Substitutions in a nanobody against a TIGR00725 family protein

The starting design was a 114-residue nanobody that sat mainly against helices of its target, a TIGR00725 family protein from Bacillota. None of the structures or effects below was measured in a lab; all are computational predictions.

Target sequence: MAGNASKVYIGVIGSNECSKDVYDAAREAGRCLARLGAIVITGGRGGVMEAVSLGVSECDGMCIGILPGLDRSEGNTYQTLSILTGIGAARNSIIVASSHAILAISGGYGTLSEIGLALKGKVPVVGVNTWRIEAPGGKIENGVMFEHYTDAVEGAKAAFRLGLVRAQRKCGFV

Starting nanobody: QVQLVETGGGLVQPGGSLRLSCTASGFISSDDIMTWYRQAPGKQRELVAVISSSEDYRNYTDSVRGRFTISRDNTKNMVYLQMNSLKPEDTAVYYCNVLDRDSWGQGTQVTVSS

The predicted pose of the binder on its target:
């Protein structure tokens, strides 16, 4: 059996509350990422975070919740493990820093801020029915990618591809 | 456009082995992840295995883990699926593809039956 030379960490971001359609889409993305063998990282709460955690758990994958508070009971019940931070929204930087790529599903301003953190950190972002961002001068520069999809499973596959490339990047690899 | 030709399928008894081959031609990036999928009658196509271009990353669906091995020969643009300890549940049309692509070859039929 082939060895695991590196693991692929995919951060999934989205709102703490969402419609049923967005929930079902995030759940399918979670199943997809788990089947691909990704380690999924979320903010550990409800909505998109919960849905993707459920999808990962249904395929016996690993999902890590990075919680904003100090009470583990505030997290959803589907994550494999959770880490309490007590730093509120600032924990979003931990999610981004720990991820090889970000999958952003729908979402509001919280999701937009996480996208901004990812782009600043040169972590590739795949968006599914989410914010479109145009840099001054008309495009995102300096090699950071922000791909856009309408189908959550296709977005999850793209996020995994970009994450795998970054995880195996020769410069700075291990 | 990527062109995919799958071969090596056939009829085999339970416990038997088969080796599938996939020739991939056309435009393929060095970063592309190669996959095997299968589709059983009346079911949706499902991912079976993935392999990275470097071959350092491989993953399998749970039902085939330990029985199937994906490999590739980048100099020949070939991808392989070695299938051991075959079960009737493995009966399907098998397809190779590039991850994220929605263009499929004809596939190759694998039938596991006594």
């Amino acid at each position: 059996m082939a060895g695991n030379a590196s693991k692929v960490y995919i951060g999934v971001i989205g709102s703490n509350e969402c419609s049923k359609d967005v929930y079902d889409a995030a759940r399918e993305a979670g199943r997809c990422l788990a089947r691909l063998g990704a380690i999924v990282i979320t903010g550990g709460r409800g909505g998109v975070m919960e849905a993707v955690s459920l999808g990962v758990s249904e395929c016996d994958g690993m999902c890590i919740g990075i919680l904003p508070g100090l009470d583990r009971s505030e997290g959803n019940t589907y994550q494999t493990l959770s880490i309490l931070t007590g730093i509120g929204a600032a924990r979003n930087s931990i999610i981004v820093a720990s991820s090889h790529a970000i999958l952003a599903i729908s979402g509001g301003y919280g999701t937009l801020s996480e996208i901004g953190l990812a782009l600043k950190g040169k972590v590739p972002v795949v968006g599914v029915n989410t914010w479109r961002i145009e840099a001054p001068g008309g495009k995102i520069e300096n090699g950071v990618m922000f791909e856009h999809y309408t189908d959550a499973v296709e977005g999850a596959k793209a996020a995994f591809r970009l994450g795998l490339v970054r995880a195996q990047r020769k410069c700075g690899f291990v | 456009q990527v062109q995919l030709v799958e071969t090596g399928g056939g009829l085999v008894q339970p416990g038997g082995s088969l080796r599938l081959s996939c020739t991939a031609s056309g435009f393929i990036s060095s970063d592309d992840i190669m996959t095997w999928y299968r589709q059983a009658p009346g079911k949706q196509r499902e991912l079976v295995a993935v392999i990275s271009s470097s071959e350092d990353y491989r993953n399998y669906t749970d039902s085939v883990r330990g029985r199937f091995t994906i490999s590739r020969d980048n100099t020949k643009n070939m991808v392989y699926l070695q299938m051991n300890s075959l079960k009737p549940e493995d009966t399907a049309v098998y397809y190779c593809n590039v991850l994220d692509r929605d263009s499929w070859g004809q596939g190759t039929q694998v039938t596991v039956s006594s």

Numbering is sequential along each chain, rather than by an antibody scheme. The nanobody's CDR1 lay against the target helix carrying F160, R161, L164 and V165. CDR2 reached target Q168 and the backbone of target R35 and L36, while CDR3 met target L36, K157 and R161. Each mutant was compared with the parent sequence, meaning the best design up to that point. Substitutions always refer to the nanobody.

1. D31S and I33R changed CDR1, where D31 touched target V165 and I33 rested on target F160, R161 and L164. The mutant was expected to be a much weaker binder, and no reliable pose emerged. An arginine may suit this partly hydrophobic patch poorly, especially beside target R161, though D31S could also have contributed.

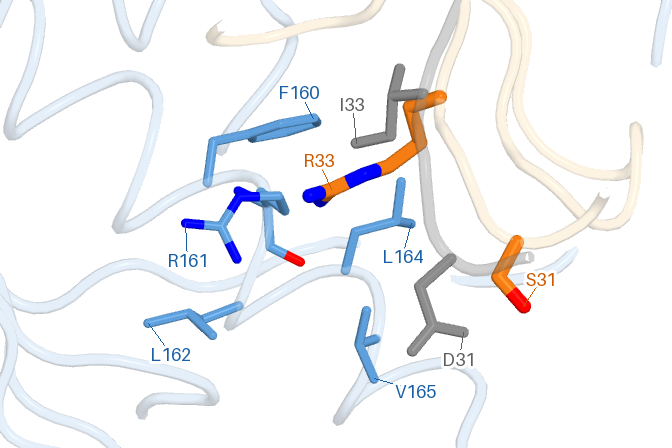
I33R and D31S overlaid on the parent pose near target F160, R161, L164 and V165, with old side chains gray, new ones orange and target residues blue. These views use one predicted model apiece and draw its polar contacts as dashes; a bond that most other predictions lack is treated as absent in the text.

2. V50E replaced a CDR2 valine that grazed target L36, and L99F replaced a CDR3 leucine lying against target L36 and K157. A much weaker binder was expected, with no convincing placement. A charge beside the target's leucine could be costly, as could fitting a rigid ring into the space of L99.

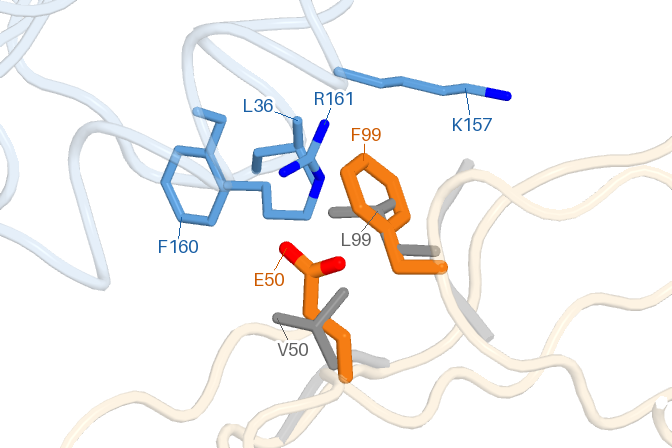
L99F and V50E overlaid on the parent pose near target L36, K157, F160 and R161.

3. Y57V and R58D altered CDR2. Y57 packed against target F160 and L164 and hydrogen-bonded to the backbone of target L36, whereas R58 only brushed target A2 and N4. This pair was expected to make a far weaker binder, and its pose was uncertain. Valine lacks tyrosine's reach and hydroxyl, making it the likelier cause.

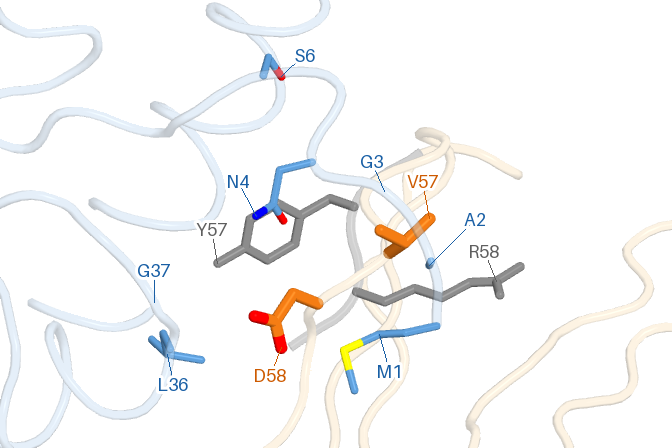
Y57V and R58D overlaid on the parent pose near target A2, N4, S6, L36 and G37.

4. S54K removed a serine that hydrogen-bonded to target Q168, and R58T shortened the peripheral arginine. The mutant was expected to be a weaker binder. K54 only skimmed target V174, T58 made no lasting contact, and the nanobody's D100 lost its contacts with target K157 and A158. Losing the bond to Q168 may explain some of the decline.

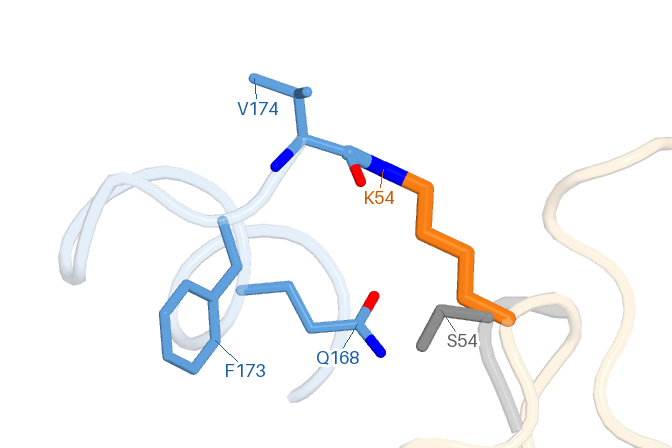
S54K with target Q168, F173 and V174.

5. V50S came with D100R. V50 was at the edge of target L36. D100 formed a salt bridge with target R161, touched target K157 and bonded to the backbone of target A158, though it also lay near the like-charged target E154. The result was expected to be a much weaker binder, without a dependable pose. Reversing the charge probably turned attraction to R161 into repulsion, although it was not tested alone.

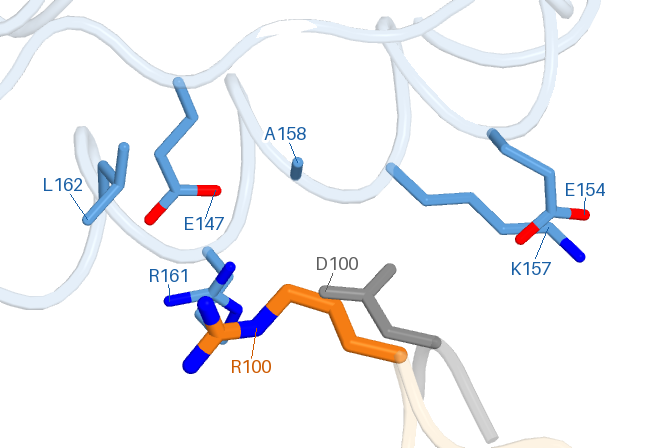
D100R overlaid on the parent pose near target E154, K157, A158 and R161.

6. D31E lengthened the acid touching target V165, and I33V trimmed the side chain on target F160, R161 and L164. This mutant was expected to be a stronger binder and became the parent sequence. E31 still touched V165, while V33 kept only L164. Elsewhere, nanobody S52 gained packing on target L164 and Y57 on target V8, and D100 moved away from target E154 but lost its bond to A158. A small shift in seating may have improved the fit and eased repulsion.

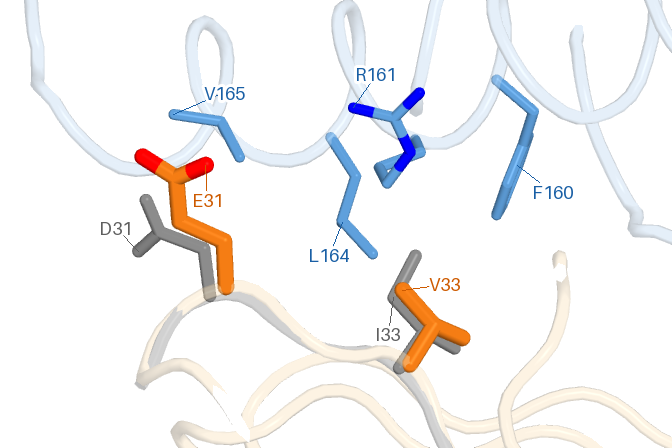
I33V and D31E with target F160, R161, L164 and V165.

7. S52A changed a CDR2 serine that now touched target L164 and hydrogen-bonded to target Q168, while L99N changed the leucine on target L36 and K157. The expectation was a far weaker binder, and the complex could not be placed reliably. Losing a hydroxyl and making a hydrophobic contact polar are both plausible causes.

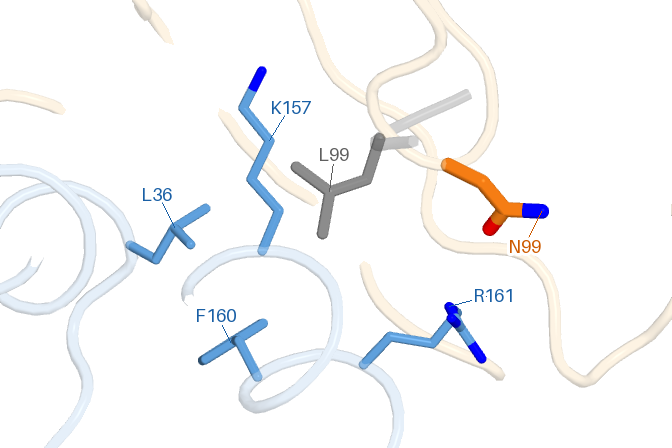
L99N overlaid on the parent pose near target L36, K157, F160 and R161.

8. Y57S was paired with D100T. In this parent, Y57 touched target S6, V8, F160 and L164 and bonded to the backbone of target L36 and G37, and D100 paired with target R161. The mutant was expected to be a much weaker binder, with no settled pose. Serine cannot span the tyrosine's patch and threonine cannot form a salt bridge, so two anchors were probably lost together.

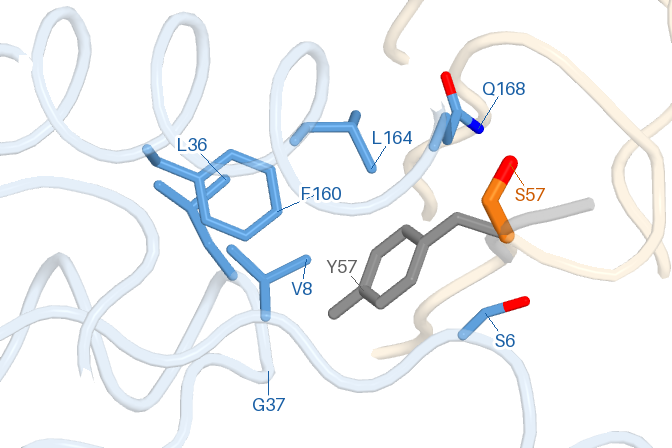
Y57S overlaid on the parent pose near target V8, L36, G37, F160 and L164.

9. E31D and V33I restored the original residues at positions touching target V165 and L164, and S54D replaced the serine bonded to target Q168. This was expected to be about as strong a binder as the parent sequence, which was retained. D31 kept V165 and formed a salt bridge with target R169, I33 regained target F160 and R161, and D54 kept the bond to Q168. Since this amounted to the starting design plus S54D, yet matched an improved parent, aspartate may suit this position near the basic helix.

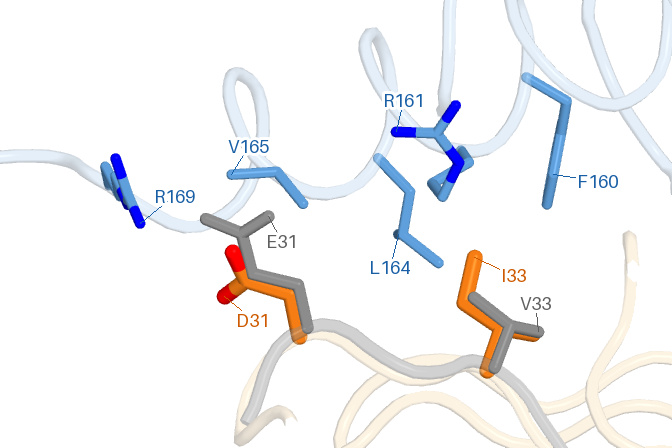
V33I and E31D with target F160, R161, L164, V165 and R169.

10. S52R and Y57R replaced the serine at target L164 and Q168 and the tyrosine spanning target V8, F160 and L164. Together they were expected to give a much weaker binder, and no trustworthy pose was found. Two long cations probably fit poorly on a largely hydrophobic surface near target R161.

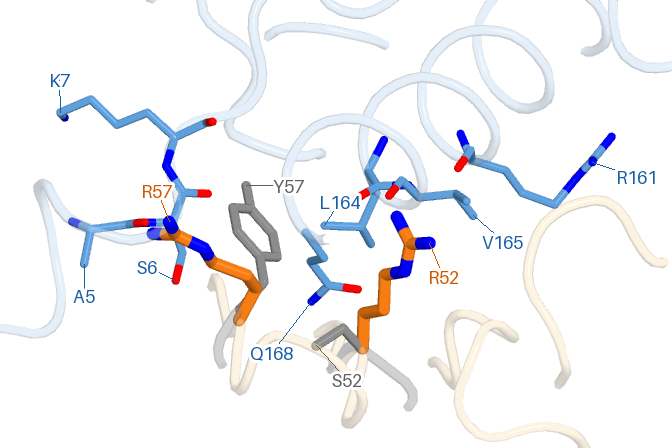
Y57R and S52R overlaid on the parent pose near target S6, R161, L164 and Q168.

11. I28L, S52N and R101K were made together. Only S52, at target L164 and Q168, had a steady contact beforehand. A stronger binder was expected, and all three were carried into the parent sequence. N52 only lightly touched those two residues, while L28 and K101 made no lasting contact, so the contacts did not explain the gain.

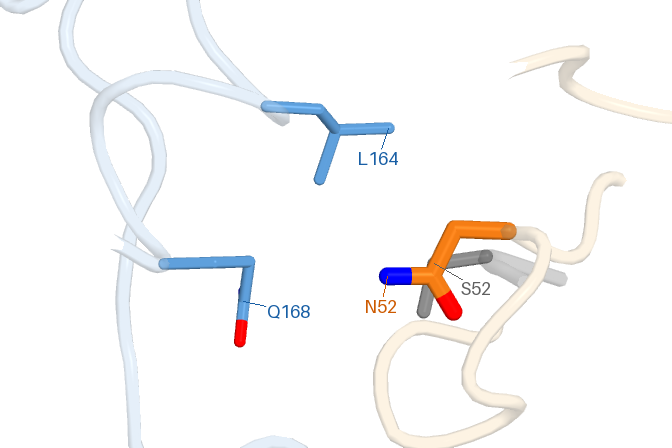
S52N with target L164 and Q168.

12. N52K lengthened the residue skimming target L164 and Q168. Y57A removed the ring that lay on target V8, F160 and L164, along with its bond to the backbone of target L36. The mutant was expected to be a far weaker binder and had no reliable placement. Alanine probably left the patch uncovered, and lysine may have added crowding or repulsion.

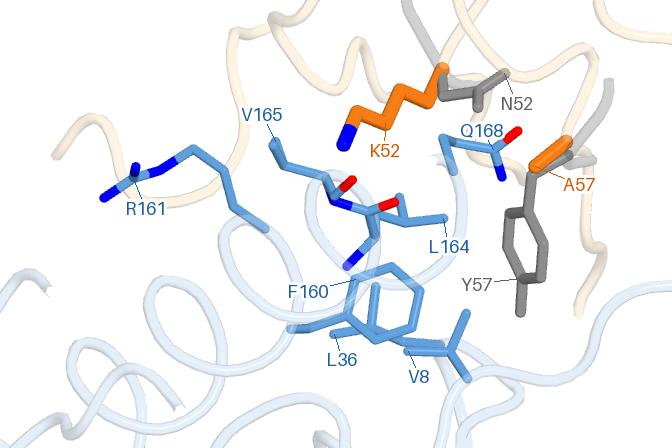
Y57A and N52K overlaid on the parent pose near target V8, L36, F160, L164 and Q168.

13. Y57L changed the same tyrosine, while N59G removed an asparagine that touched target L36 and hydrogen-bonded to the backbone of target R35 and L36. A much weaker binder was expected here, with the pose unresolved. Leucine is hydrophobic, but neither new residue offers a side-chain hydrogen bond, which probably loosened the hold on this backbone.

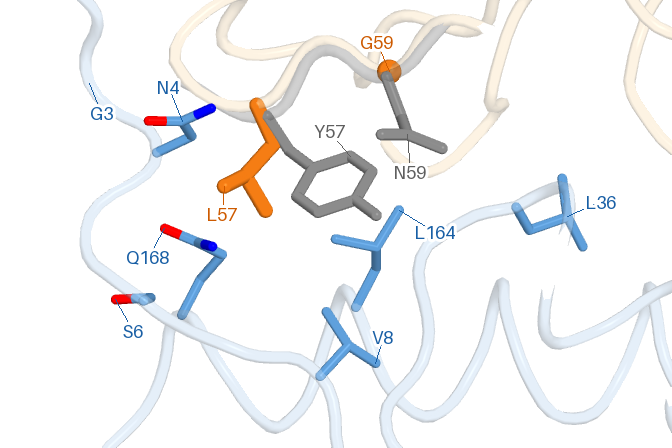
Y57L and N59G overlaid on the parent pose near target S6, V8, L36 and L164.

14. D56E, Y57R and L99H were combined. D56 grazed target N4 and Q168, Y57 covered target V8, F160 and L164, and L99 lay on target L36 and K157. This was expected to be a much weaker binder, lacking a credible pose. Making two hydrophobic contacts more polar probably mattered more than lengthening a peripheral acid.

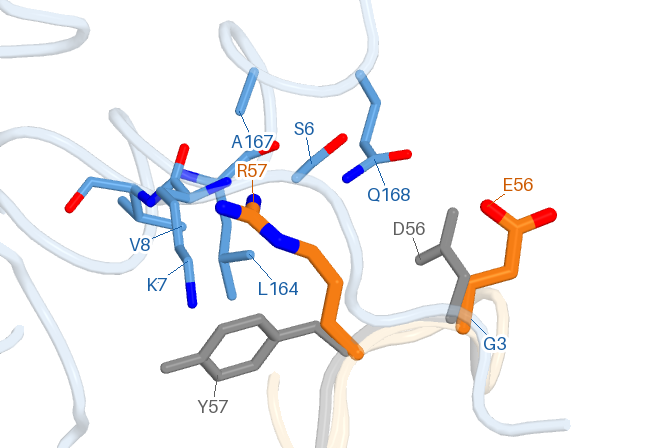
Y57R and D56E overlaid on the parent pose near target S6, V8, L164 and Q168.

15. S53Y and E55G changed two CDR2 residues with no steady hold on the target. The mutant was expected to be a stronger binder and became the parent sequence. Neither new residue made a lasting contact, and nanobody V33 lost its packing on target L164. The contacts offered no explanation, though a change in loop shape is possible.

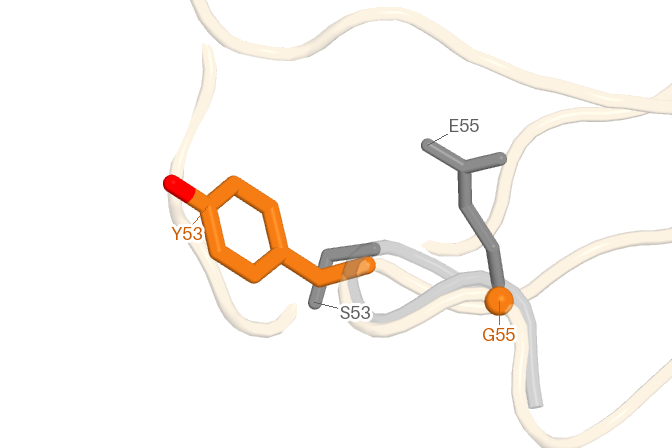
S53Y and E55G, with no target residue close enough to draw.

16. Y57F removed the hydroxyl from the tyrosine, which touched target S6, V8, F160 and L164 and bonded to the backbone of target L36. L99H replaced the leucine on target L36 and K157. The pair was expected to make a far weaker binder, and no pose was well supported. The hydroxyl may matter as well as the ring, but L99H could have been responsible instead.

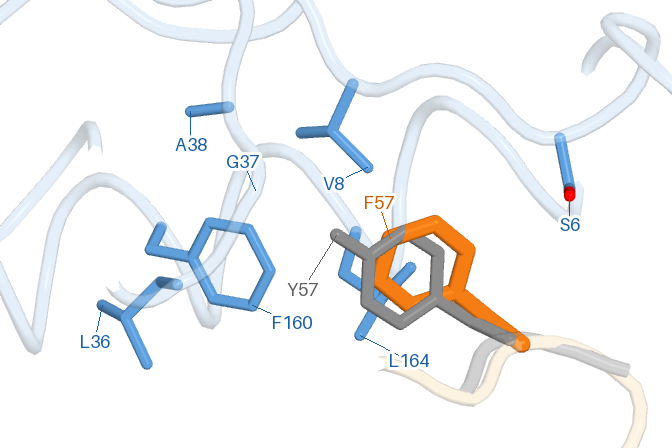
Y57F overlaid on the parent pose near target V8, L36, G37, F160 and L164.

The best design was mutant 15, carrying I28L, D31E, I33V, S52N, S53Y, E55G and R101K. It was expected to be a much stronger binder than the starting design, although confidence in its interface was only moderate.

Final nanobody: QVQLVETGGGLVQPGGSLRLSCTASGFLSSEDVMTWYRQAPGKQRELVAVINYSGDYRNYTDSVRGRFTISRDNTKNMVYLQMNSLKPEDTAVYYCNVLDKDSWGQGTQVTVSS

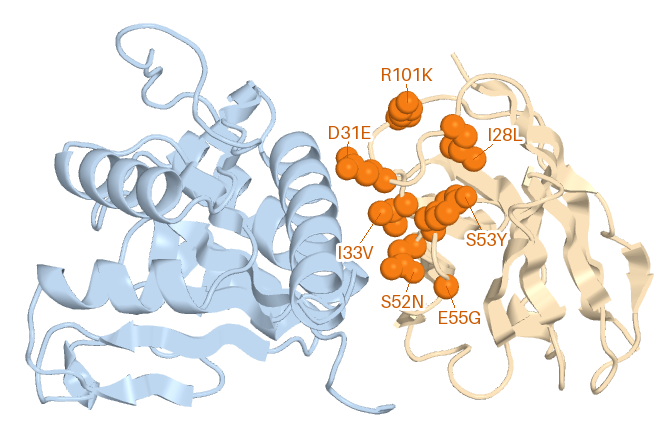
The final complex, with the target pale blue, the nanobody pale orange and side chains that differ from the start as orange spheres.

The predictions favored keeping a core of nanobody residues. Tyrosine at 57 covered target V8, F160 and L164 while bonding to the backbone of target L36, and asparagine at 59 bonded to the backbone of target R35 and L36. Leucine at 99 packed on target L36 and K157, and aspartate at 100 paired with target R161. Every mutant that altered one of these was expected to be a much weaker binder, though each carried another substitution too, so individual contributions remained uncertain.

Around that core, the predictions favored an acid at 31, where the final glutamate paired with target R169, and valine or isoleucine at 33. Small polar residues suited 52, beside target L164, and serine or aspartate at 54 could bond to target Q168. The combinations to avoid put arginine or lysine against the target's basic helix, stripped away the backbone hydrogen bonds, or made the hydrophobic contacts around target L36 and L164 more polar.